Minibinder design against very short patch repair endonuclease

The target is a bacterial very short patch repair endonuclease, a DNA mismatch repair enzyme.

Target sequence: MDKVSSTQRSWIMSRVRSQNSQAELVVRRLIYSMGFRYRLHRKDLPGKPDIVLARLKCVVFVNGCFWHQHRCKRGNRRPASNREYWIKKLQRNVSRDRLNIAKLKKQGWAVLVVWECQTAQRGGERLKRVVSKFLANRGQRPIKARP

Starting binder, 94 residues in four helices: SKGKAEAMAAYNSGKISDADLAYMMSVIQRFLDSGNSPDGITDSDLDFLFSYYQKLDKAIDASKALGTPEGDEMADEVEEVQNFAKKIYFTKSQ

The predicted pose of the binder on its target:
């Protein structure tokens, strides 16, 4: 094991992690201000949701529009080069996201996806209403659809 | 531990060299110094980032294939770096 490469990887990881998404912070602060408490770092759940409200059996994903192919201005961008490679990779990401959400719902979790562009909206009232409505339905189970 | 050694071997199958790491450090530093803008990123940097992304993809796939907690942890960590490389790439190439 080369100590030089280990030092280089640690430096890179440190810088990458210092760039945590502001969109996630906005959503976390909103949930907290509404009086709900949450946990982070639930590695055992499909898709490793950003925010877990275990008492309510709810998870929240905060997705970058670009990374997860949201149908908005940021998410509809197309790569200028290496297009075939990127299209295939992005389709794989979309399929993975859908699978993870399906697994969570089968386990009885309610799932909300908040897009980065929604956290940048002026005033934030629309995002507040979306999150509030989602949490207000906490603990309700789908009739007959639950396995 | 054996699980950590196996995870590192899976990472190494991506064949990311010390030179690749040094260049990635330079790219990251220039991106951050420019305030997360494309101004510090060149077209040659884009060619590197594409190649680097592909090497990380191999490392991620190999790490996941182990089916162990250590392999899954390695894949997650490498994916964080890969996502940042992708962020830089598409910031410039828009």
């Amino acid at each position: 094991m080369d100590k030089v490469s280990s030092t280089q990887r640690s430096w890179i990881m440190s810088r990458v992690r210092s760039q945590n998404s502001q969109a996630e912070l906005v959503v976390r602060r909103l949930i907290y201000s509404m009086g709900f408490r949450y946990r982070l770092h639930r590695k055992d759940l499909p898709g490793k949701p950003d925010i877990v409200l275990a008492r309510l059996k709810c998870v929240v994903f905060v997705n970058g529009c670009f990374w997860h192919q949201h149908r908005c201005k940021r998410g509809n961008r197309r790569p200028a080069s290496n297009r075939e490679y990127w299209i295939k990779k992005l389709q794989r990401n979309v399929s993975r996201d859908r699978l993870n959400i399906a697994k969570l719902k089968k386990q009885g979790w309610a799932v909300l996806v908040v897009w980065e562009c929604q956290t940048a909206q002026r005033g934030g009232e629309r995002l507040k209403r979306v999150v509030s409505k989602f949490l207000a339905n906490r603990g309700q189970r789908p009739i007959k659809a639950r396995p | 531990s054996k699980g950590k050694a196996e995870a590192m071997a899976a990472y190494n199958s991506g064949k990311i060299s010390d030179a690749d790491l040094a260049y990635m450090m330079s790219v990251i530093q220039r991106f951050l110094d420019s305030g997360n803008s494309p101004d510090g990123i060149t077209d040659s940097d884009l060619d590197f980032l594409f190649s680097y992304y592909q090497k990380l993809d191999k490392a991620i796939d190999a790490s996941k294939a182990l089916g162990t907690p250590e392999g899954d942890e390695m894949a997650d960590e490498v994916e964080e770096v890969q996502n940042f490389a992708k962020k830089i790439y598409f910031t410039k190439s828009q």

The site spans the target's N-terminal helix and a region of loops and helix around its Trp67 and Trp86. All structures and binding effects here are computed predictions, not measurements. Each variant is made from, and compared with, the best design so far, called the parent.

1. D18E+M25F alters binder helix 2, where Asp18 makes a backbone hydrogen bond to target Gln8 and Met25 rests on target Gln8, Trp11 and Ile12. Introducing the pair is predicted to lower binding sharply. No reliable pose emerges. A rigid ring may crowd the target helix, but neither mutation is tested alone.

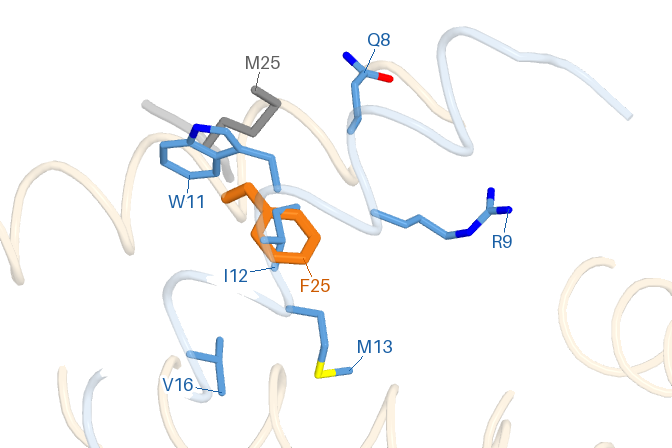
M25F laid onto the parent's pose near target Gln8, Trp11 and Ile12, with the old side chain gray, the new one orange and target residues blue. Here and below, any dashes link polar atoms that lie close in one sampled model; the text goes by what most predictions agree on, which may be fewer bonds.

2. In Y53F+E80M+K86M, binder Tyr53 starts against target Tyr85, Trp86 and Lys89, Glu80 pairs with target Arg17, and Lys86 lies on both target Trp67 and Trp86. The modelled complex is likely tighter, and this variant becomes the parent. Phe53 keeps Trp86, Met80 meets target Val16, and Met86 touches both tryptophans and Lys89. Removing polar groups from an aromatic patch may help, though the credit cannot be divided.

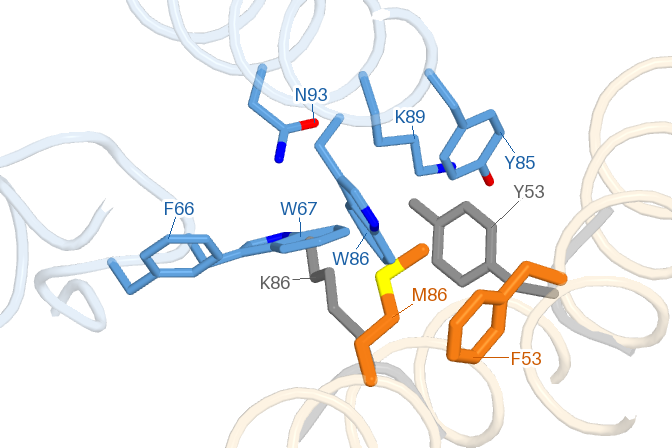
K86M and Y53F beside target Trp67, Tyr85, Trp86 and Lys89.

3. L32I+Q54L+D76L replaces the binder's Leu32, against target Arg15 and Gln19; Gln54, grazing target Tyr85; and Asp76, salt-bridged to target Lys48. Predicted affinity holds, and the parent stays. Ile32 keeps both contacts, Leu54 settles on Tyr85, and Leu76 loses touch with the target. The bridge may be dispensable, or the new packing may offset it.

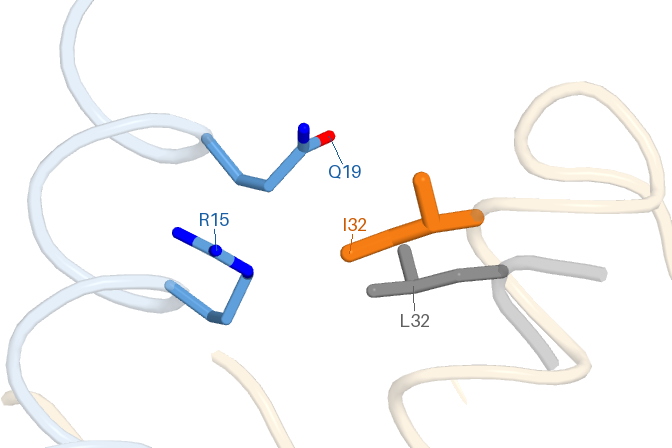
L32I beside target Arg15 and Gln19.

4. I60K changes a residue in binder helix 3 that has no consistent target contact. Once it is made, the computed interaction is strengthened, giving a new parent. Lys60 lies near target Lys89 and Arg96, like charges that cannot explain the gain. Binder Phe53 now reaches target Lys89 and binder Met86 reaches target Phe66, so the benefit may be indirect.

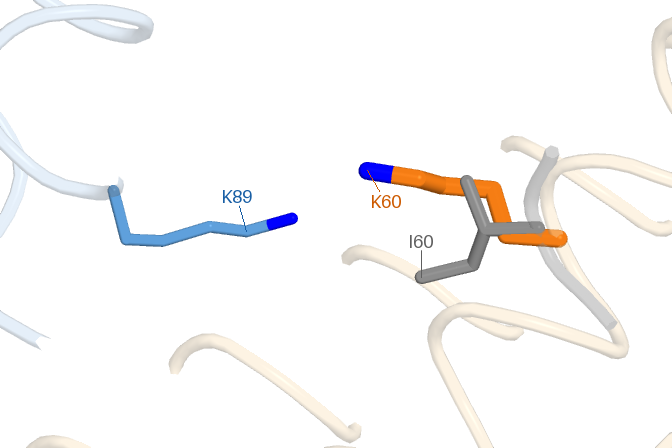
I60K near target Lys89.

5. F90L acts on binder helix 4, where Phe90 nestles among target Phe66, Arg78, Pro79 and Trp86. The predicted verdict is a large loss. Leu90 keeps Phe66 and Pro79 and meets target Arg77, but loses Arg78 and Trp86. The pocket probably needs the reach and flat face of a ring.

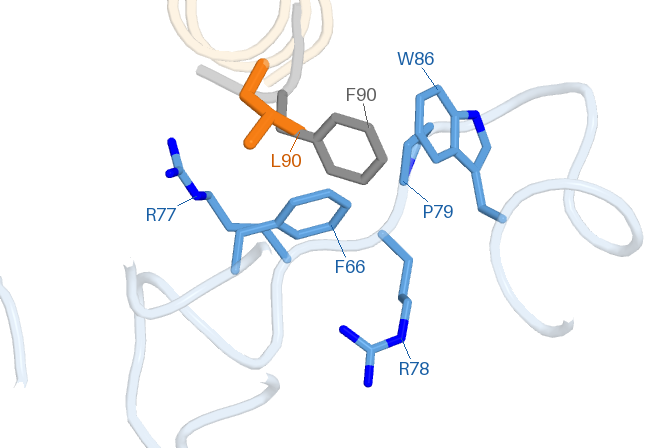
F90L among target Phe66, Arg77, Arg78, Pro79 and Trp86.

6. D18L+L21M+L32I involves binder Asp18, near target Asp2 and Gln8; Leu21, on target Ser5, Gln8 and Arg9; and Leu32, on target Arg15 and Gln19. Introducing these is expected to leave binding intact, so the parent stands. Leu18 meets target Val4 and Ser5, Met21 adds target Ile12, and Ile32 matches leucine's contacts. This edge seems tolerant of different aliphatic side chains.

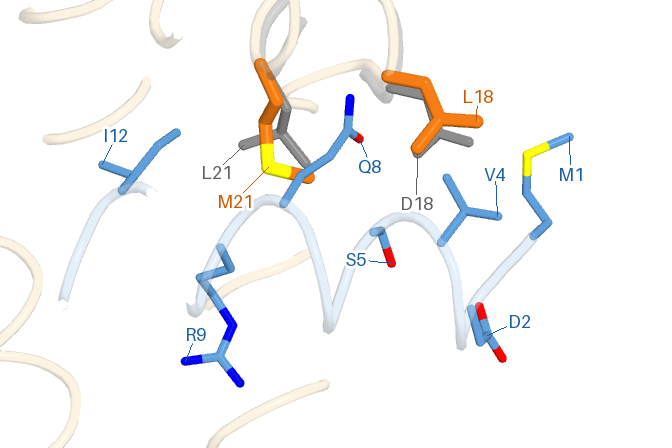
L21M and D18L along target Val4, Ser5, Gln8, Arg9 and Ile12.

7. E77Y+F84Y+Y89S runs along binder helix 4. Glu77 pairs with target Arg17, Phe84 covers target Val16 and Gln19, and Tyr89 lies on target Trp86 while hydrogen-bonding to target Ser81 and Asn82. The modelled complex is likely far looser than the parent's. No dependable pose is found. Losing a charge pair and a large ring while adding a hydroxyl at 84 offers several possible causes.

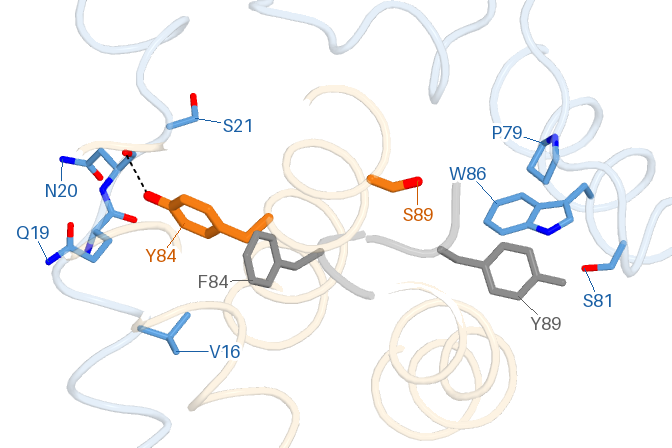
F84Y and Y89S with target Val16, Gln19, Ser81 and Trp86.

8. F84E changes only the binder ring that covers target Val16 and Gln19. Predicted affinity falls steeply. Glu84 retains just Val16, while binder Leu32 leaves target Arg15 and binder Asn36 loses its hydrogen bond to Gln19. A carboxylate probably suits the nonpolar valine poorly, and the ring may also brace its neighbors.

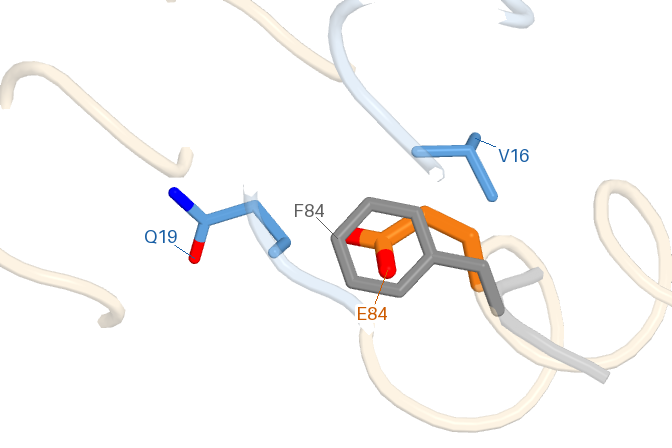
F84E beside target Val16 and Gln19.

9. In L32I+E79Q+V81K, binder Leu32 starts on target Arg15 and Gln19, Glu79 pairs with target Arg96, and Val81 touches target Ile12. The computed interaction is undermined. Ile32 keeps only Arg15, Gln79 merely brushes target Trp67, and Lys81 lies on target Met13 instead. Since L32I appears in neutral variants, the lost salt bridge and the new charge on a hydrophobic face are the likelier causes.

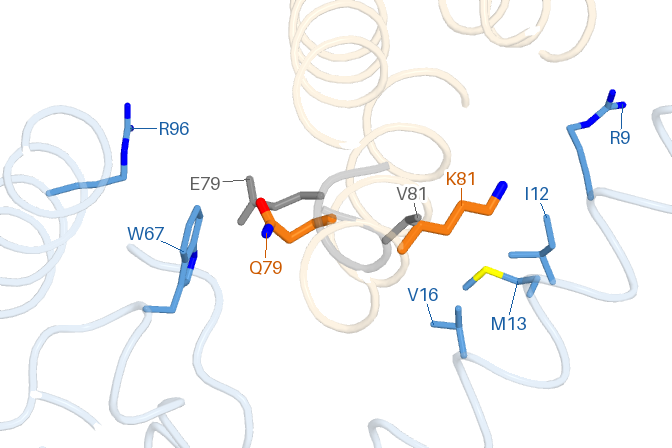
V81K and E79Q with target Ile12, Met13, Trp67 and Arg96.

10. Y11F+M80L+F90M replaces binder Tyr11, on target Arg9; Met80, now on target Met13 and Arg17; and Phe90, in the pocket beside target Trp86. The verdict is a predicted loss. The pose shifts, Phe11 loses steady contact, Leu80 adds target Asn20, and Met90 touches only target Phe66 and Arg77. Like leucine before it, methionine misses Trp86, which may contribute.

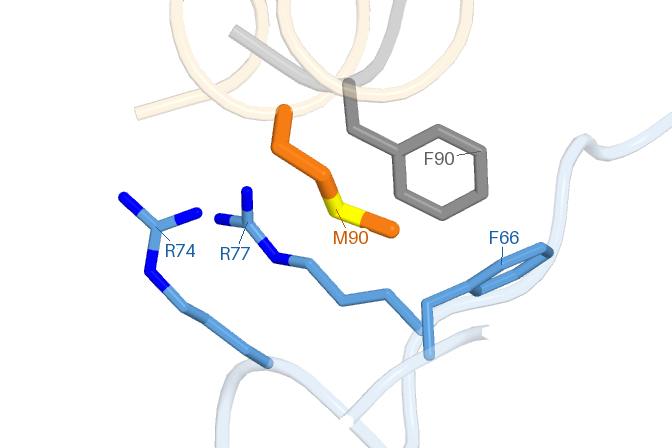
F90M near target Phe66, Arg74 and Arg77, with the old binder laid onto the new pose.

11. L32K+F53V+Y89L changes binder Leu32, on target Arg15 and Gln19, along with Phe53 and Tyr89, two binder rings touching target Trp86. Introducing them is predicted to lower binding greatly. Lys32 keeps only the like-charged Arg15, Val53 loses target Tyr85, and Leu89 cannot form tyrosine's hydrogen bonds to target Ser81 and Asn82. Any of these could hurt.

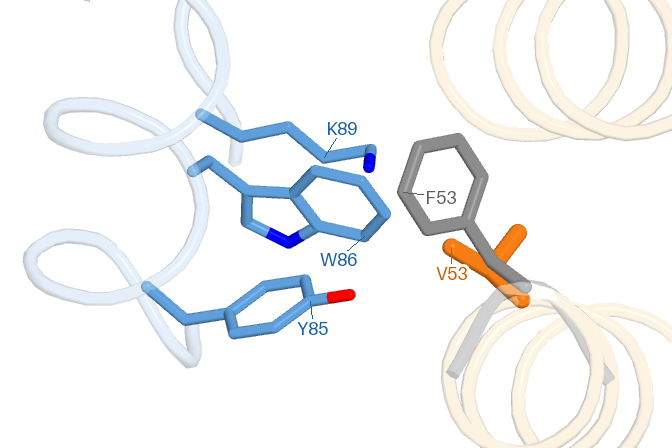
F53V beside target Tyr85, Trp86 and Lys89.

12. M25N+T91E alters binder Met25, on target Gln8, Trp11 and Ile12, and Thr91, which has no lasting target contact. The modelled complex is likely tighter, and the variant becomes the parent. Asn25 hydrogen-bonds to the Gln8 backbone while still touching Trp11 and Ile12. Glu91 lies on target Phe66 and forms salt bridges with target Arg74 and Arg77. An acid plausibly suits this basic spot, though neither mutation is isolated.

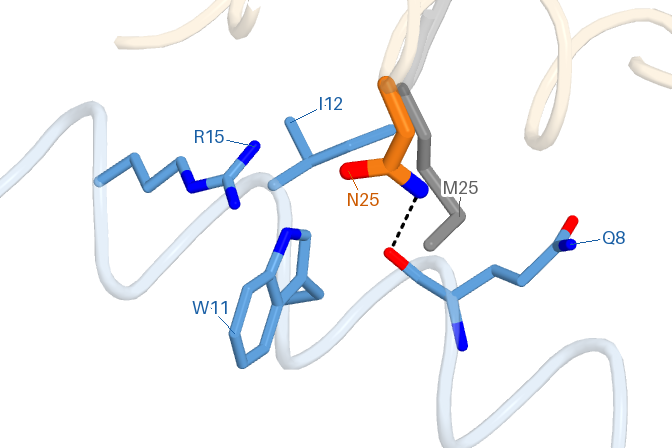
M25N beside target Gln8, Trp11, Ile12 and Arg15.

13. K60N+E79Q+S93E replaces binder Lys60, near target Lys89; Glu79, now on target Trp67; and Ser93, on target Pro79. Predicted affinity drops sharply. Asn60 makes no steady contact, Gln79 stays on Trp67, and Glu93 hydrogen-bonds to target Ala80 and Ser81. Binder Lys87 loses its bridge to target Glu116, but the contacts do not explain so large a fall.

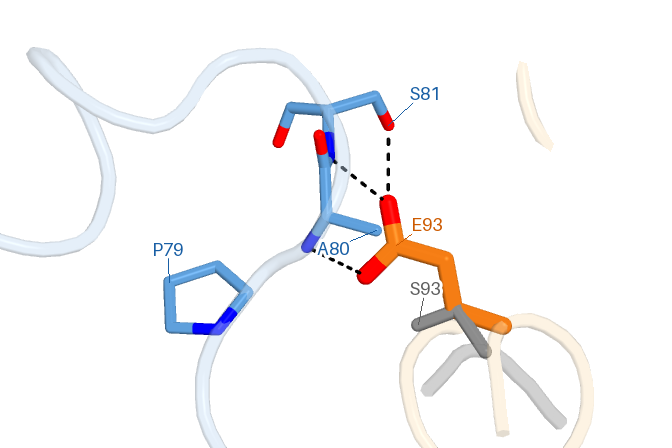
S93E beside target Pro79, Ala80 and Ser81.

14. In A22L+K87Y, binder Ala22 starts with a backbone hydrogen bond to target Gln8, and Lys87 lies on target Phe66 and pairs with target Glu116. The computed interaction is weakened. Leu22 rests on Gln8, Tyr87 only skims target Arg77, and binder Glu91 loses target Phe66 and Arg74. Breaking up these charge pairs is a plausible cause.

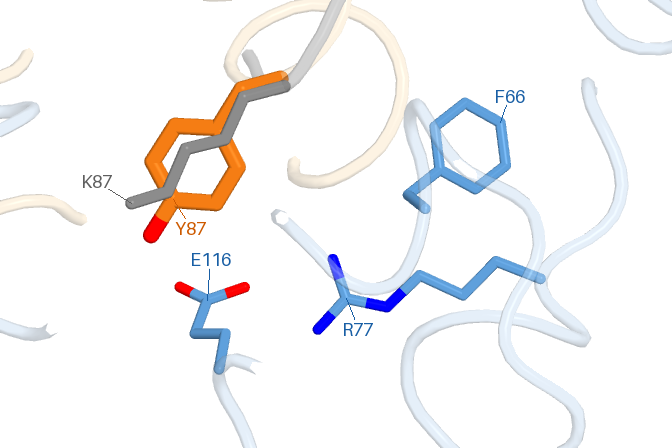
K87Y with target Phe66, Arg77 and Glu116.

15. Y11V+F50L exchanges binder Tyr11, on target Arg9, and Phe50, on target Asn82, Tyr85 and Trp86. The predicted verdict is a loss. Val11 hardly reaches Arg9, while Leu50 keeps all three partners. Both replacements tried at 11 weaken the arginine contact, hinting that tyrosine matters, although leucine at 50 may also cover less surface.

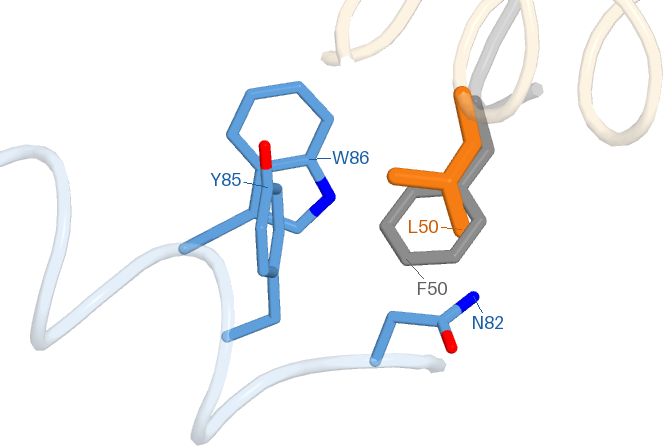
F50L beside target Asn82, Tyr85 and Trp86.

16. N25Q lengthens the binder amide that hydrogen-bonds to the target's Gln8 backbone and touches its Trp11 and Ile12. Introducing it is expected to leave binding intact, and the parent is kept. Gln25 touches only Trp11, which binder Ile28 and Gln29 now also contact. The hydrogen bond thus seems optional, suggesting that Glu91 may account for much of the gain in variant 12.

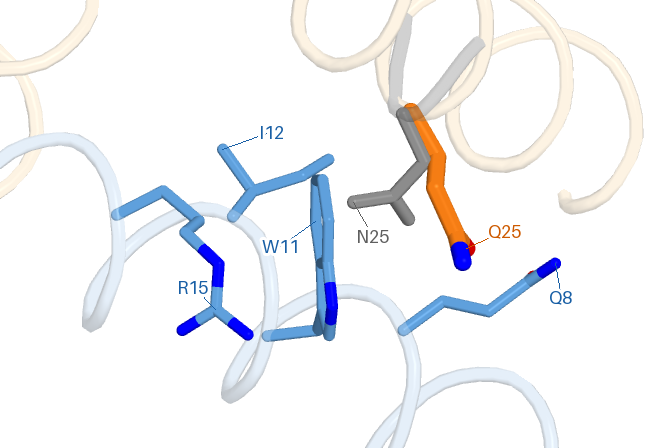
N25Q beside target Gln8, Trp11, Ile12 and Arg15.

17. L32I, on its own, changes the binder leucine against target Arg15 and Gln19. The modelled complex is likely about as tight as the parent's, which is retained. Ile32 keeps both contacts, so either branched side chain appears to serve.

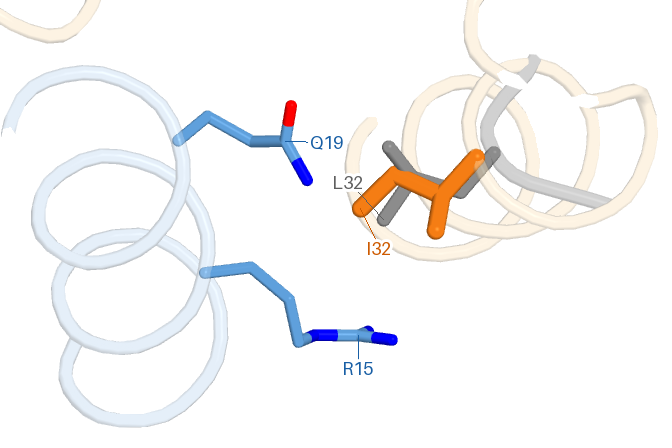
L32I next to target Arg15 and Gln19.

The best design is variant 12, carrying M25N+Y53F+I60K+E80M+K86M+T91E. It has a confidently modelled interface and is predicted to bind far better than the start.

Final sequence: SKGKAEAMAAYNSGKISDADLAYMNSVIQRFLDSGNSPDGITDSDLDFLFSYFQKLDKAKDASKALGTPEGDEMADEVEMVQNFAMKIYFEKSQ

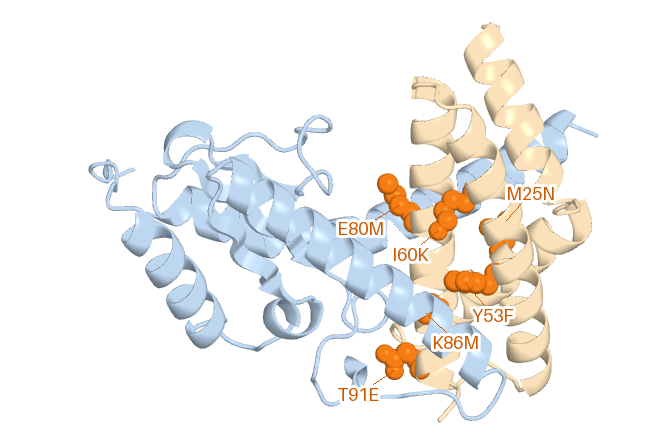
The final complex, with the target pale blue, the binder pale orange and side chains that differ from the start as orange spheres.

The predictions favor a binder that covers two hydrophobic patches. Around target Phe66, Trp67, Pro79 and Trp86, the clearest preference is for phenylalanine at binder position 90. Combined mutations also support rings at 50 and 53, tyrosine at 89 and methionine at 86. Along the target's N-terminal helix, binder Phe84 over Val16 has the firmest support, with weaker evidence for Val81 on target Ile12 and Tyr11 on target Arg9. Binder position 32 accepts leucine or isoleucine, and 25 accepts either amide.

At the rim, the predictions favor binder Glu91 facing target Arg74 and Arg77, and binder Lys87 facing target Glu116, both judged from paired mutations. Binder Lys60 is also favored, for unclear reasons. The changes to avoid are trading interface rings for aliphatic side chains and placing charges on the hydrophobic faces. Added hydrogen bonds alone do not assure better predicted binding.